# A nanobody against an anti-anti-sigma factor

The target was the anti-anti-sigma regulatory factor (antagonist of anti-sigma factor) from Legionellaceae.

Target sequence: MSISVKYFDNNILIKISGAFNTVTSLHAQPIFNELTEHIDRNIIIDLSKATRIDTSGIGALVFLFKRLRMAGYALELIGLHGQPLRKLKSLGLNQTMLIHPIV

Starting nanobody, numbered sequentially: QVQLQESGGGSVQAGGSLKLSCAASGRILAVLRMGWFRQAPGQDREFVATIEYFGDTEYADSVKGRFTISRDNAKNTGYLQMNSLKPEDTAVYYCAALVLLPSRRRSLKYYWGQGTQVTVSS

Modelled complex:
Amino acid sequence: MSISVKYFDNNILIKISGAFNTVTSLHAQPIFNELTEHIDRNIIIDLSKATRIDTSGIGALVFLFKRLRMAGYALELIGLHGQPLRKLKSLGLNQTMLIHPIV
Amino acid sequence: QVQLQESGGGSVQAGGSLKLSCAASGRILAVLRMGWFRQAPGQDREFVATIEYFGDTEYADSVKGRFTISRDNAKNTGYLQMNSLKPEDTAVYYCAALVLLPSRRRSLKYYWGQGTQVTVSS
Repeated sequence: MSISVKYFDNNILIKISGAFNTVTSLHAQPIFNELTEHIDRNIIIDLSKATRIDTSGIGALVFLFKRLRMAGYALELIGLHGQPLRKLKSLGLNQTMLIHPIV
Repeated sequence: QVQLQESGGGSVQAGGSLKLSCAASGRILAVLRMGWFRQAPGQDREFVATIEYFGDTEYADSVKGRFTISRDNAKNTGYLQMNSLKPEDTAVYYCAALVLLPSRRRSLKYYWGQGTQVTVSS
């Protein structure tokens, strides 16, 4: 399980690898909190190596999405496939967040 | 205007090697994901390999162990090293990239190259 961050001029790229569950959400929450203190760009989350997402992971994404939306910015998800993609679609979140499935 | 330029295609005998390149040009902040797809006559386009910005890769089962995808983030260029080529690898190979543009609006776009022919004869 790992989280990687890269800043670009107009976006922040975040990569989450492994299971996006209670443990990963605990690691992601401080990062998401820091990133949402002064929101000045969109955020892209790469889930291409995310193997599973549970309720905790969904909650973390929704938190980030709502904070970005209130500031006029977007959350974009890329590389979705498998269980994480099916989970987000089953909850209707693919219409709420900008989602770019793996090619 | 962003363009993807493939190169490195050609003809080779079975067991041989080729290295494809895909260079993204234009006003680009980064290539977040780059991949290769192929299409043989009368077949659907199939996934071959992809590499994301941080370097993680994915391969189709049919090419694992024979093909290696790599990238140079500073040059916005991806590479596909194809070893132990088989006649079944004969196809037009297309580069595709998810590109981060400097624009604040619509900053992510997919682009496709025009394709490069790879022919493997027995």

The structures and effects on binding described here were computed, so they are plausible guesses rather than measurements.

## CDR2 and the edges of the site

The first variant was E52F+D56N+L101V. The binder's E52 and D56 both formed salt bridges with target K15, and the backbone of L101 hydrogen-bonded to target N10. Predicted affinity fell sharply, and no reliable pose emerged. Removing both acidic partners of K15 may have been too costly, though the bulky new phenylalanine could also have mattered.

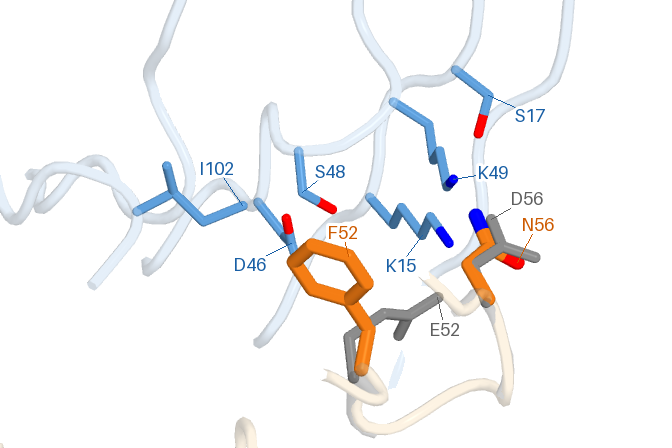
E52F and D56N laid onto the earlier pose near target K15, D46 and K49, with old side chains gray, new ones orange and target residues blue. The close-ups each come from a single predicted structure, whose polar contacts are dashed; the description keeps to bonds found in a majority of the models.

Next came F54L+L108N, again on the starting template. F54 lay across target S4, K6, L13 and K15, while L108 rested against target I44 and E76. The result was a large predicted loss, with no dependable placement. Both edits reduced hydrophobic surface, possibly loosening the CDR2 and CDR3 sides together.

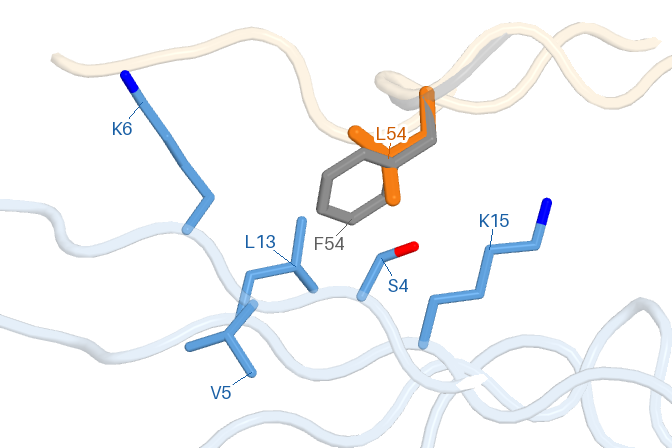
F54L laid onto the earlier pose beside target S4, K6, L13 and K15.

L32P+L108Y+Y110H changed L108 along with L32, which touched target F8, L13 and I44, and Y110, which hydrogen-bonded to the backbone of target P101. Predicted affinity dropped steeply, and the pose became uncertain. Proline may have distorted CDR1, or tyrosine may have been too large at 108.

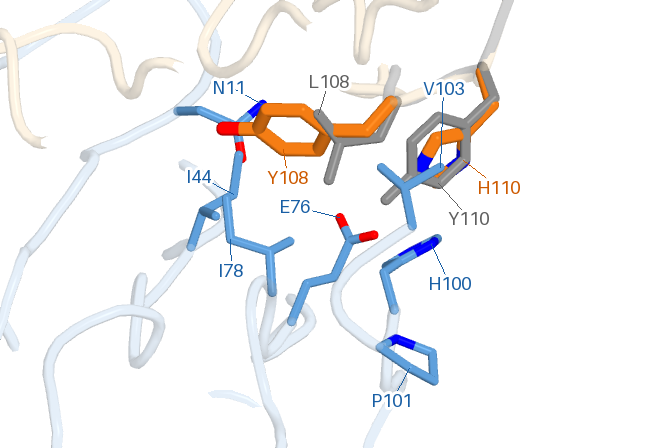
L108Y and Y110H laid onto the earlier pose near target I44, E76, H100 and P101.

## Around target D46 and I102

R33S+Y110N removed the binder's salt bridge to target D46 and its tyrosine's hydrogen bond to target P101. This brought a predicted gain, and the variant became the template. S33 now packed against target I102, as did the binder's E52 and L98. N110 only grazed the target's tail, while L108 gained a backbone hydrogen bond to target H100. Smaller side chains perhaps let the tail settle closer, although neither edit was tested alone.

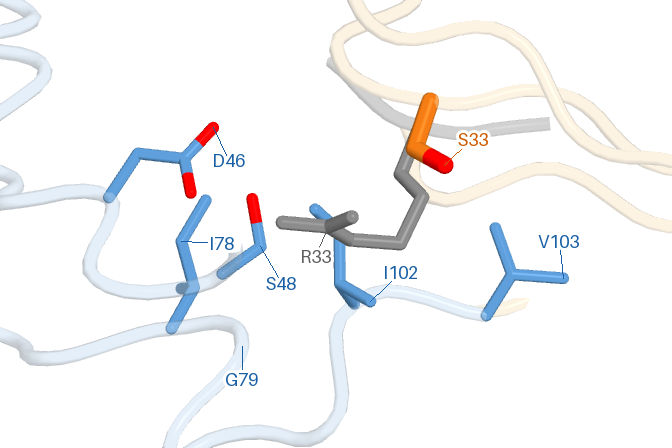
R33S near target D46, I78, I102 and V103.

E52N followed. In this template, E52 paired with target K15, hydrogen-bonded to S48 and touched I102, but also sat near the target's negatively charged D46. Predicted affinity rose, and the edit was carried forward. N52 kept the bond to S48, and the binder's L32 gained contact with target I44 and I78, while S33 lost I102. Relieving repulsion from D46 probably outweighed the lost salt bridge, especially with binder D56 still serving K15.

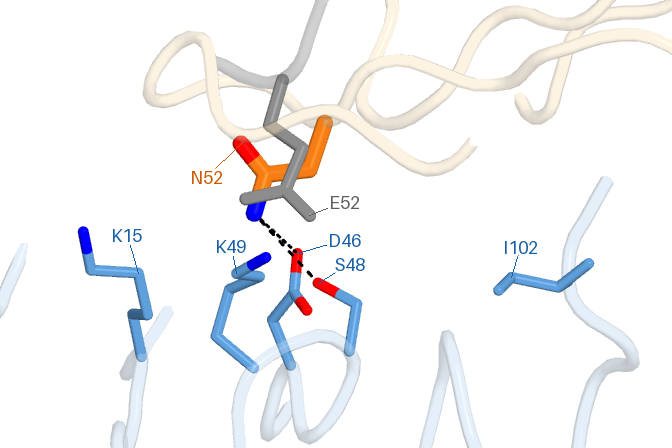
E52N among target K15, D46, S48 and I102.

## The target's N-terminal strands and loop

S33G+G35N+F54I altered two binder residues that merely brushed target V103, plus the ring covering target S4, L13 and K15. A large predicted loss followed, without a credible pose. Branched isoleucine may have replaced the flat ring poorly, and asparagine at the inward-facing position 35 may have disturbed the fold.

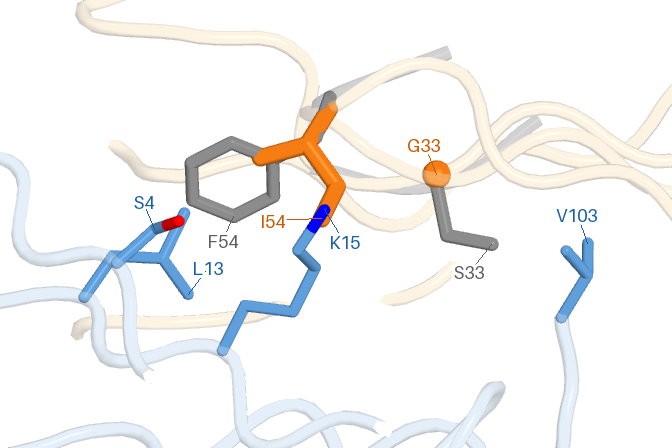
F54I and S33G laid onto the earlier pose near target S4, L13, K15 and V103.

L29R changed a CDR1 leucine that hardly reached target D9 and N10. Predicted affinity held steady, so the template stayed. R29 packed on target F8 and formed a salt bridge with D9. An exposed ion pair may earn little once the cost of shedding water is paid.

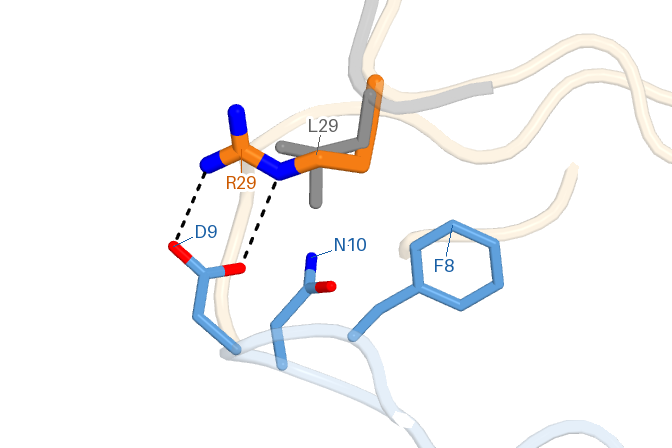
L29R beside target F8, D9 and N10.

In D56S+S107V, the binder gave up D56, which paired with target K15 and touched K49, and S107, which hydrogen-bonded to target N11. Predicted affinity fell heavily, and no clear pose remained. With position 52 already neutral, K15 had lost its remaining acidic partner, a plausible cause alongside valine's lack of a hydroxyl.

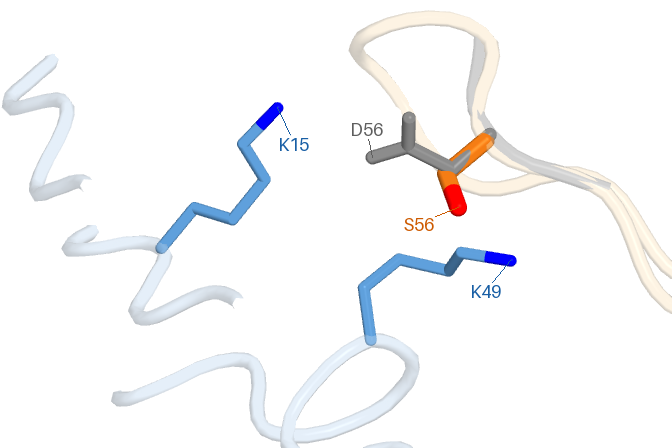
D56S laid onto the earlier pose beside target K15 and K49.

L32E+F54L replaced the leucine against target F8, I44 and I78, and the ring over target S4, L13 and K15. The predicted loss was large, and the binder could not be placed reliably. A carboxylate would probably suit that greasy patch badly, and the missing ring may have added to the cost.

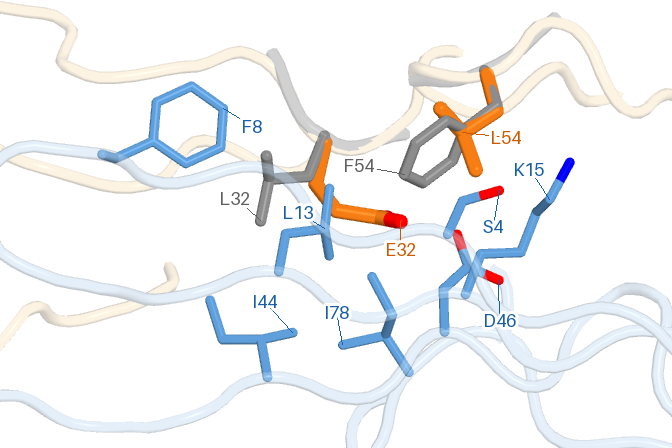
L32E and F54L laid onto the earlier pose near target F8, L13, K15, I44 and I78.

L101V was then tried alone, at a residue whose backbone bonded to target N10. There was no appreciable predicted change, and it was not kept. Valine preserved the bond, as expected for a main-chain contact. This suggested that the first variant's loss came from its CDR2 edits, though the template had since changed.

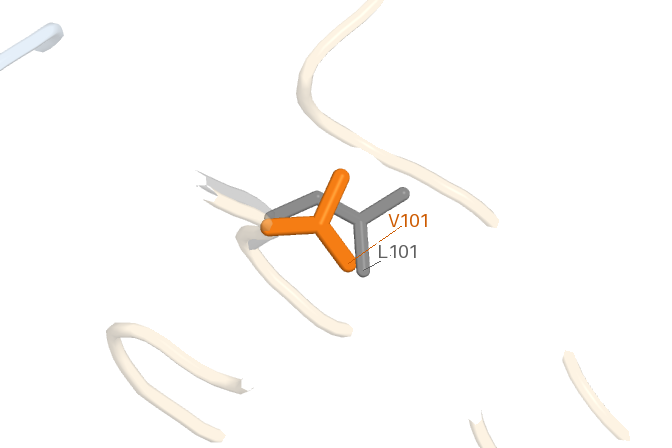
L101V, with no target residue close enough to be drawn.

Y53F removed the hydroxyl from a binder ring lying on target K6, F8 and L13. Predicted affinity was essentially unchanged, and tyrosine stayed. Phenylalanine made the same contacts, so the ring apparently did the work.

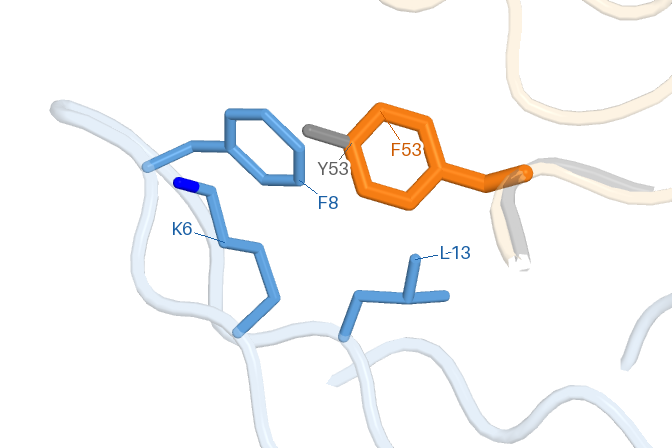
Y53F against target K6, F8 and L13.

F54V+N110S shrank the side chain on target S4, L13 and K15, and another that skimmed target H100 and V103. This produced a large predicted loss and no trustworthy pose. Since N110 touched so little, F54V was the likelier cause. Every aliphatic replacement of F54 had accompanied such a loss, though always with other edits.

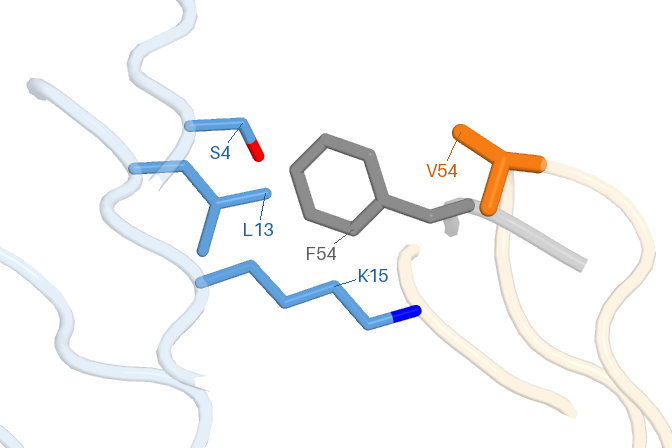
F54V beside target S4, L13 and K15.

L29G+N52P+D56P changed the marginal leucine near target D9, the hydrogen-bond partner of target S48 and the acid paired with target K15. Predicted affinity plunged, leaving the pose unresolved. Two prolines could have reshaped CDR2, besides removing its polar side-chain contacts at these positions.

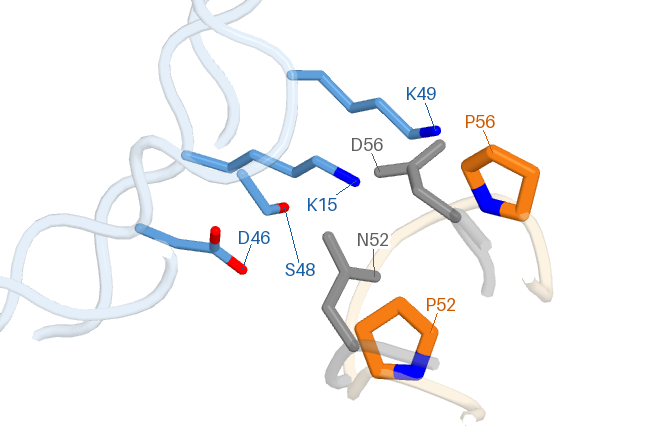
N52P and D56P near target K15, D46, S48 and K49.

Y53W+L100T edited binder residues that shared target F8, with Y53 also touching K6 and L13, and L100 touching N11. The outcome was a heavy predicted loss with no convincing pose. Tryptophan may have crowded the site, or threonine may have covered too little of F8.

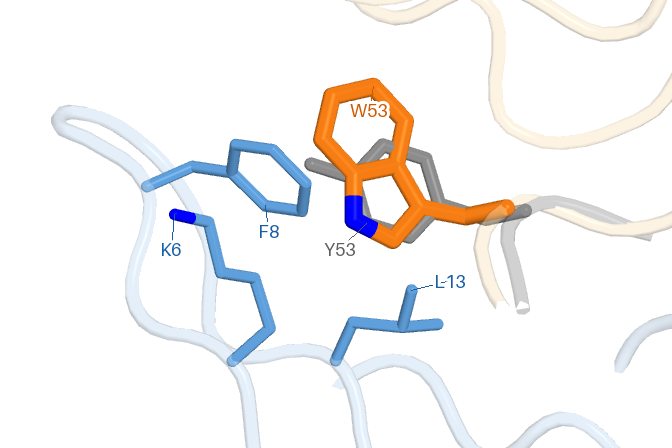
Y53W near target K6, F8 and L13.

S33K+Y53K put lysines in place of the serine near target V103 and the ring on target K6, F8 and L13. Again predicted affinity fell far, and placement was uncertain. K53 would sacrifice aromatic packing and bring positive charge near target K6, which may explain the loss.

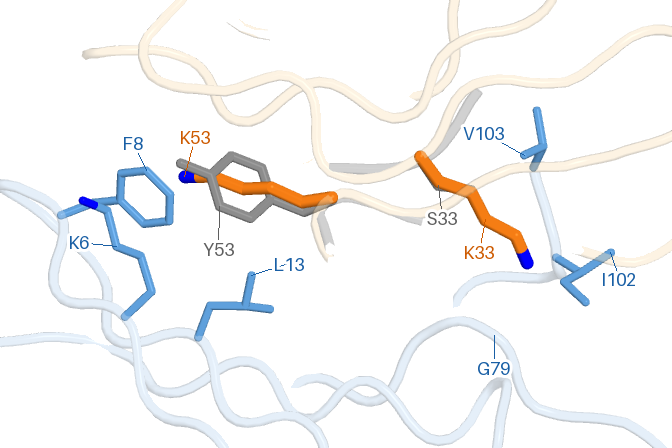
Y53K and S33K laid onto the earlier pose near target K6, F8, L13 and V103.

## The hydrophobic face and the target's tail

A96M+L100F+L101F enlarged three CDR3 residues. A96 had grazed target V103, L100 had packed on target F8 and N11, and L101 had bonded to target N10. The predicted loss was large. M96 scarcely touched target I102 and F100 additionally reached I44, but F101 held no steady contact. The binder's S103 and S107 lost their bonds to target N10 and N11, with S107 turning to E76. The added bulk seemingly pulled CDR3 out of its favored arrangement.

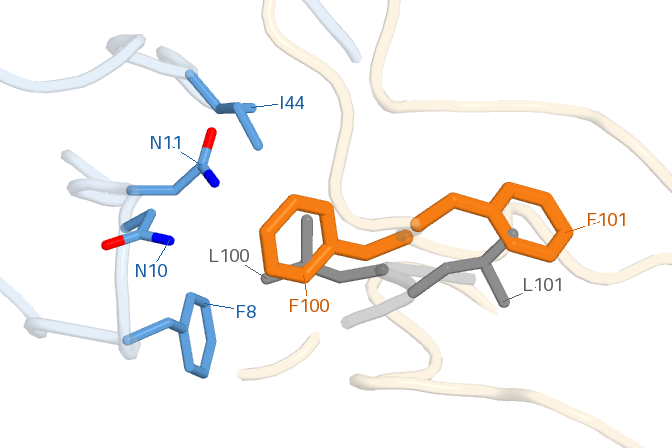
L100F and L101F near target F8, N10, N11 and I44.

G35L added a side chain where the binder had only a glancing contact with target V103. Predicted affinity stayed level, and the template was retained. L35 only brushed target I102 and V103, while L32 lost contact with F8. The position apparently tolerated bulk without offering much to grip.

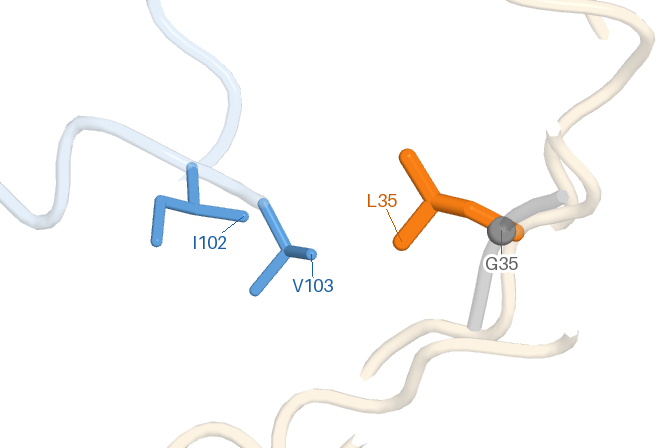
G35L near target I102 and V103.

L29R+S33I+E58N changed residues lightly touching target D9 and V103, respectively, and a glutamate paired with target K49. It gave a predicted gain and became the template. R29 again met target F8 and D9, I33 packed on I78, and N58 hydrogen-bonded to K49 and the backbone of S48. Binder W112 reached target V103, while N52 exchanged target S48 for D46. Because L29R alone had been neutral, the new hydrophobic packing at 33, the hydrogen bonds at 58, or the combination probably supplied the benefit.

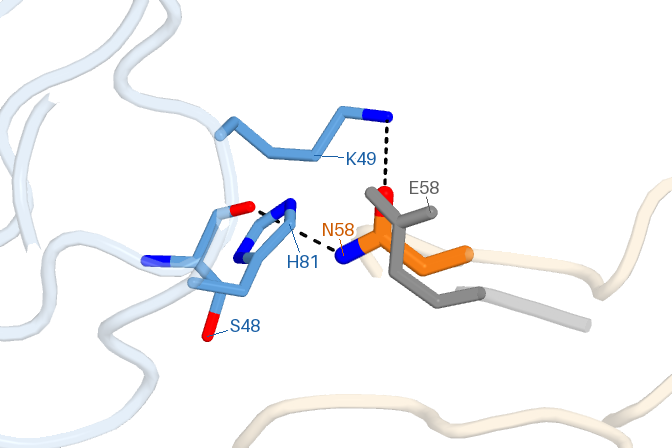
E58N beside target S48, K49 and H81.

L32Y+N52G replaced the leucine on target I44 and I78 and the asparagine bonded to target D46. Predicted affinity fell markedly. Y32 kept only I78, and G52 made no stable contact. Although CDR3 regained bonds to target N10 and N11, binder I33 lost target I78 and Y53 lost L13. An oversized ring and a missing polar anchor may together have shifted the fit.

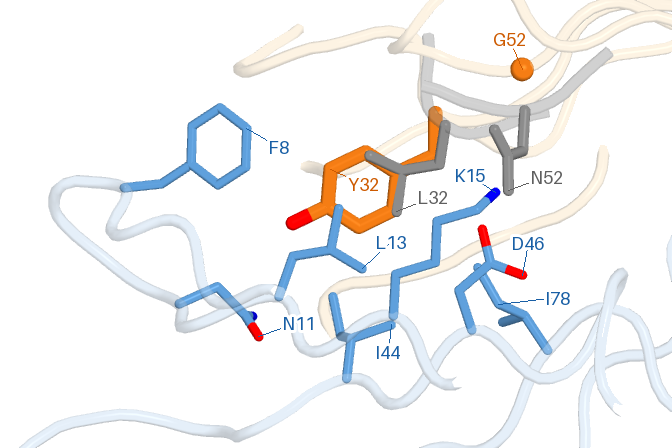
L32Y and N52G near target L13, I44, D46 and I78.

## The whole interface

The best design carried L29R+R33I+E52N+E58N+Y110N. It showed a large predicted gain over the start, and its interface was modelled with confidence.

Final sequence: QVQLQESGGGSVQAGGSLKLSCAASGRIRAVLIMGWFRQAPGQDREFVATINYFGDTNYADSVKGRFTISRDNAKNTGYLQMNSLKPEDTAVYYCAALVLLPSRRRSLKNYWGQGTQVTVSS

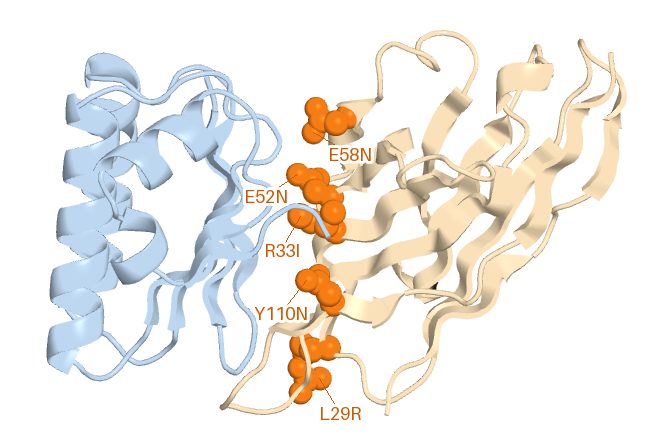
The final complex, with the target pale blue, the binder pale orange and side chains that differ from the start as orange spheres.

The predictions favored a binder that covered the target's strands with well-sized hydrophobic side chains. That meant tyrosine or phenylalanine at 53 over target K6, F8 and L13, and phenylalanine at 54 over S4, L13 and K15. Binder L32, I33, L98 and L108 covered the patch around target I44 and I78, L100 met F8, and F37 and W112 met V103.

At the polar edge, they favored aspartate at 56 for target K15, asparagine at 52 beside D46, and asparagine at 58 for S48 and K49. The CDR3 backbone held target N10, while positions 29, 35 and 101 allowed some latitude.

They argued against an acid beside target D46, leaving K15 without an acidic partner, prolines at 32, 52 or 56, and charge or excess bulk at 32, 53 or 100. Most of these cautions came from combined edits, so the blame on any single position remains an inference.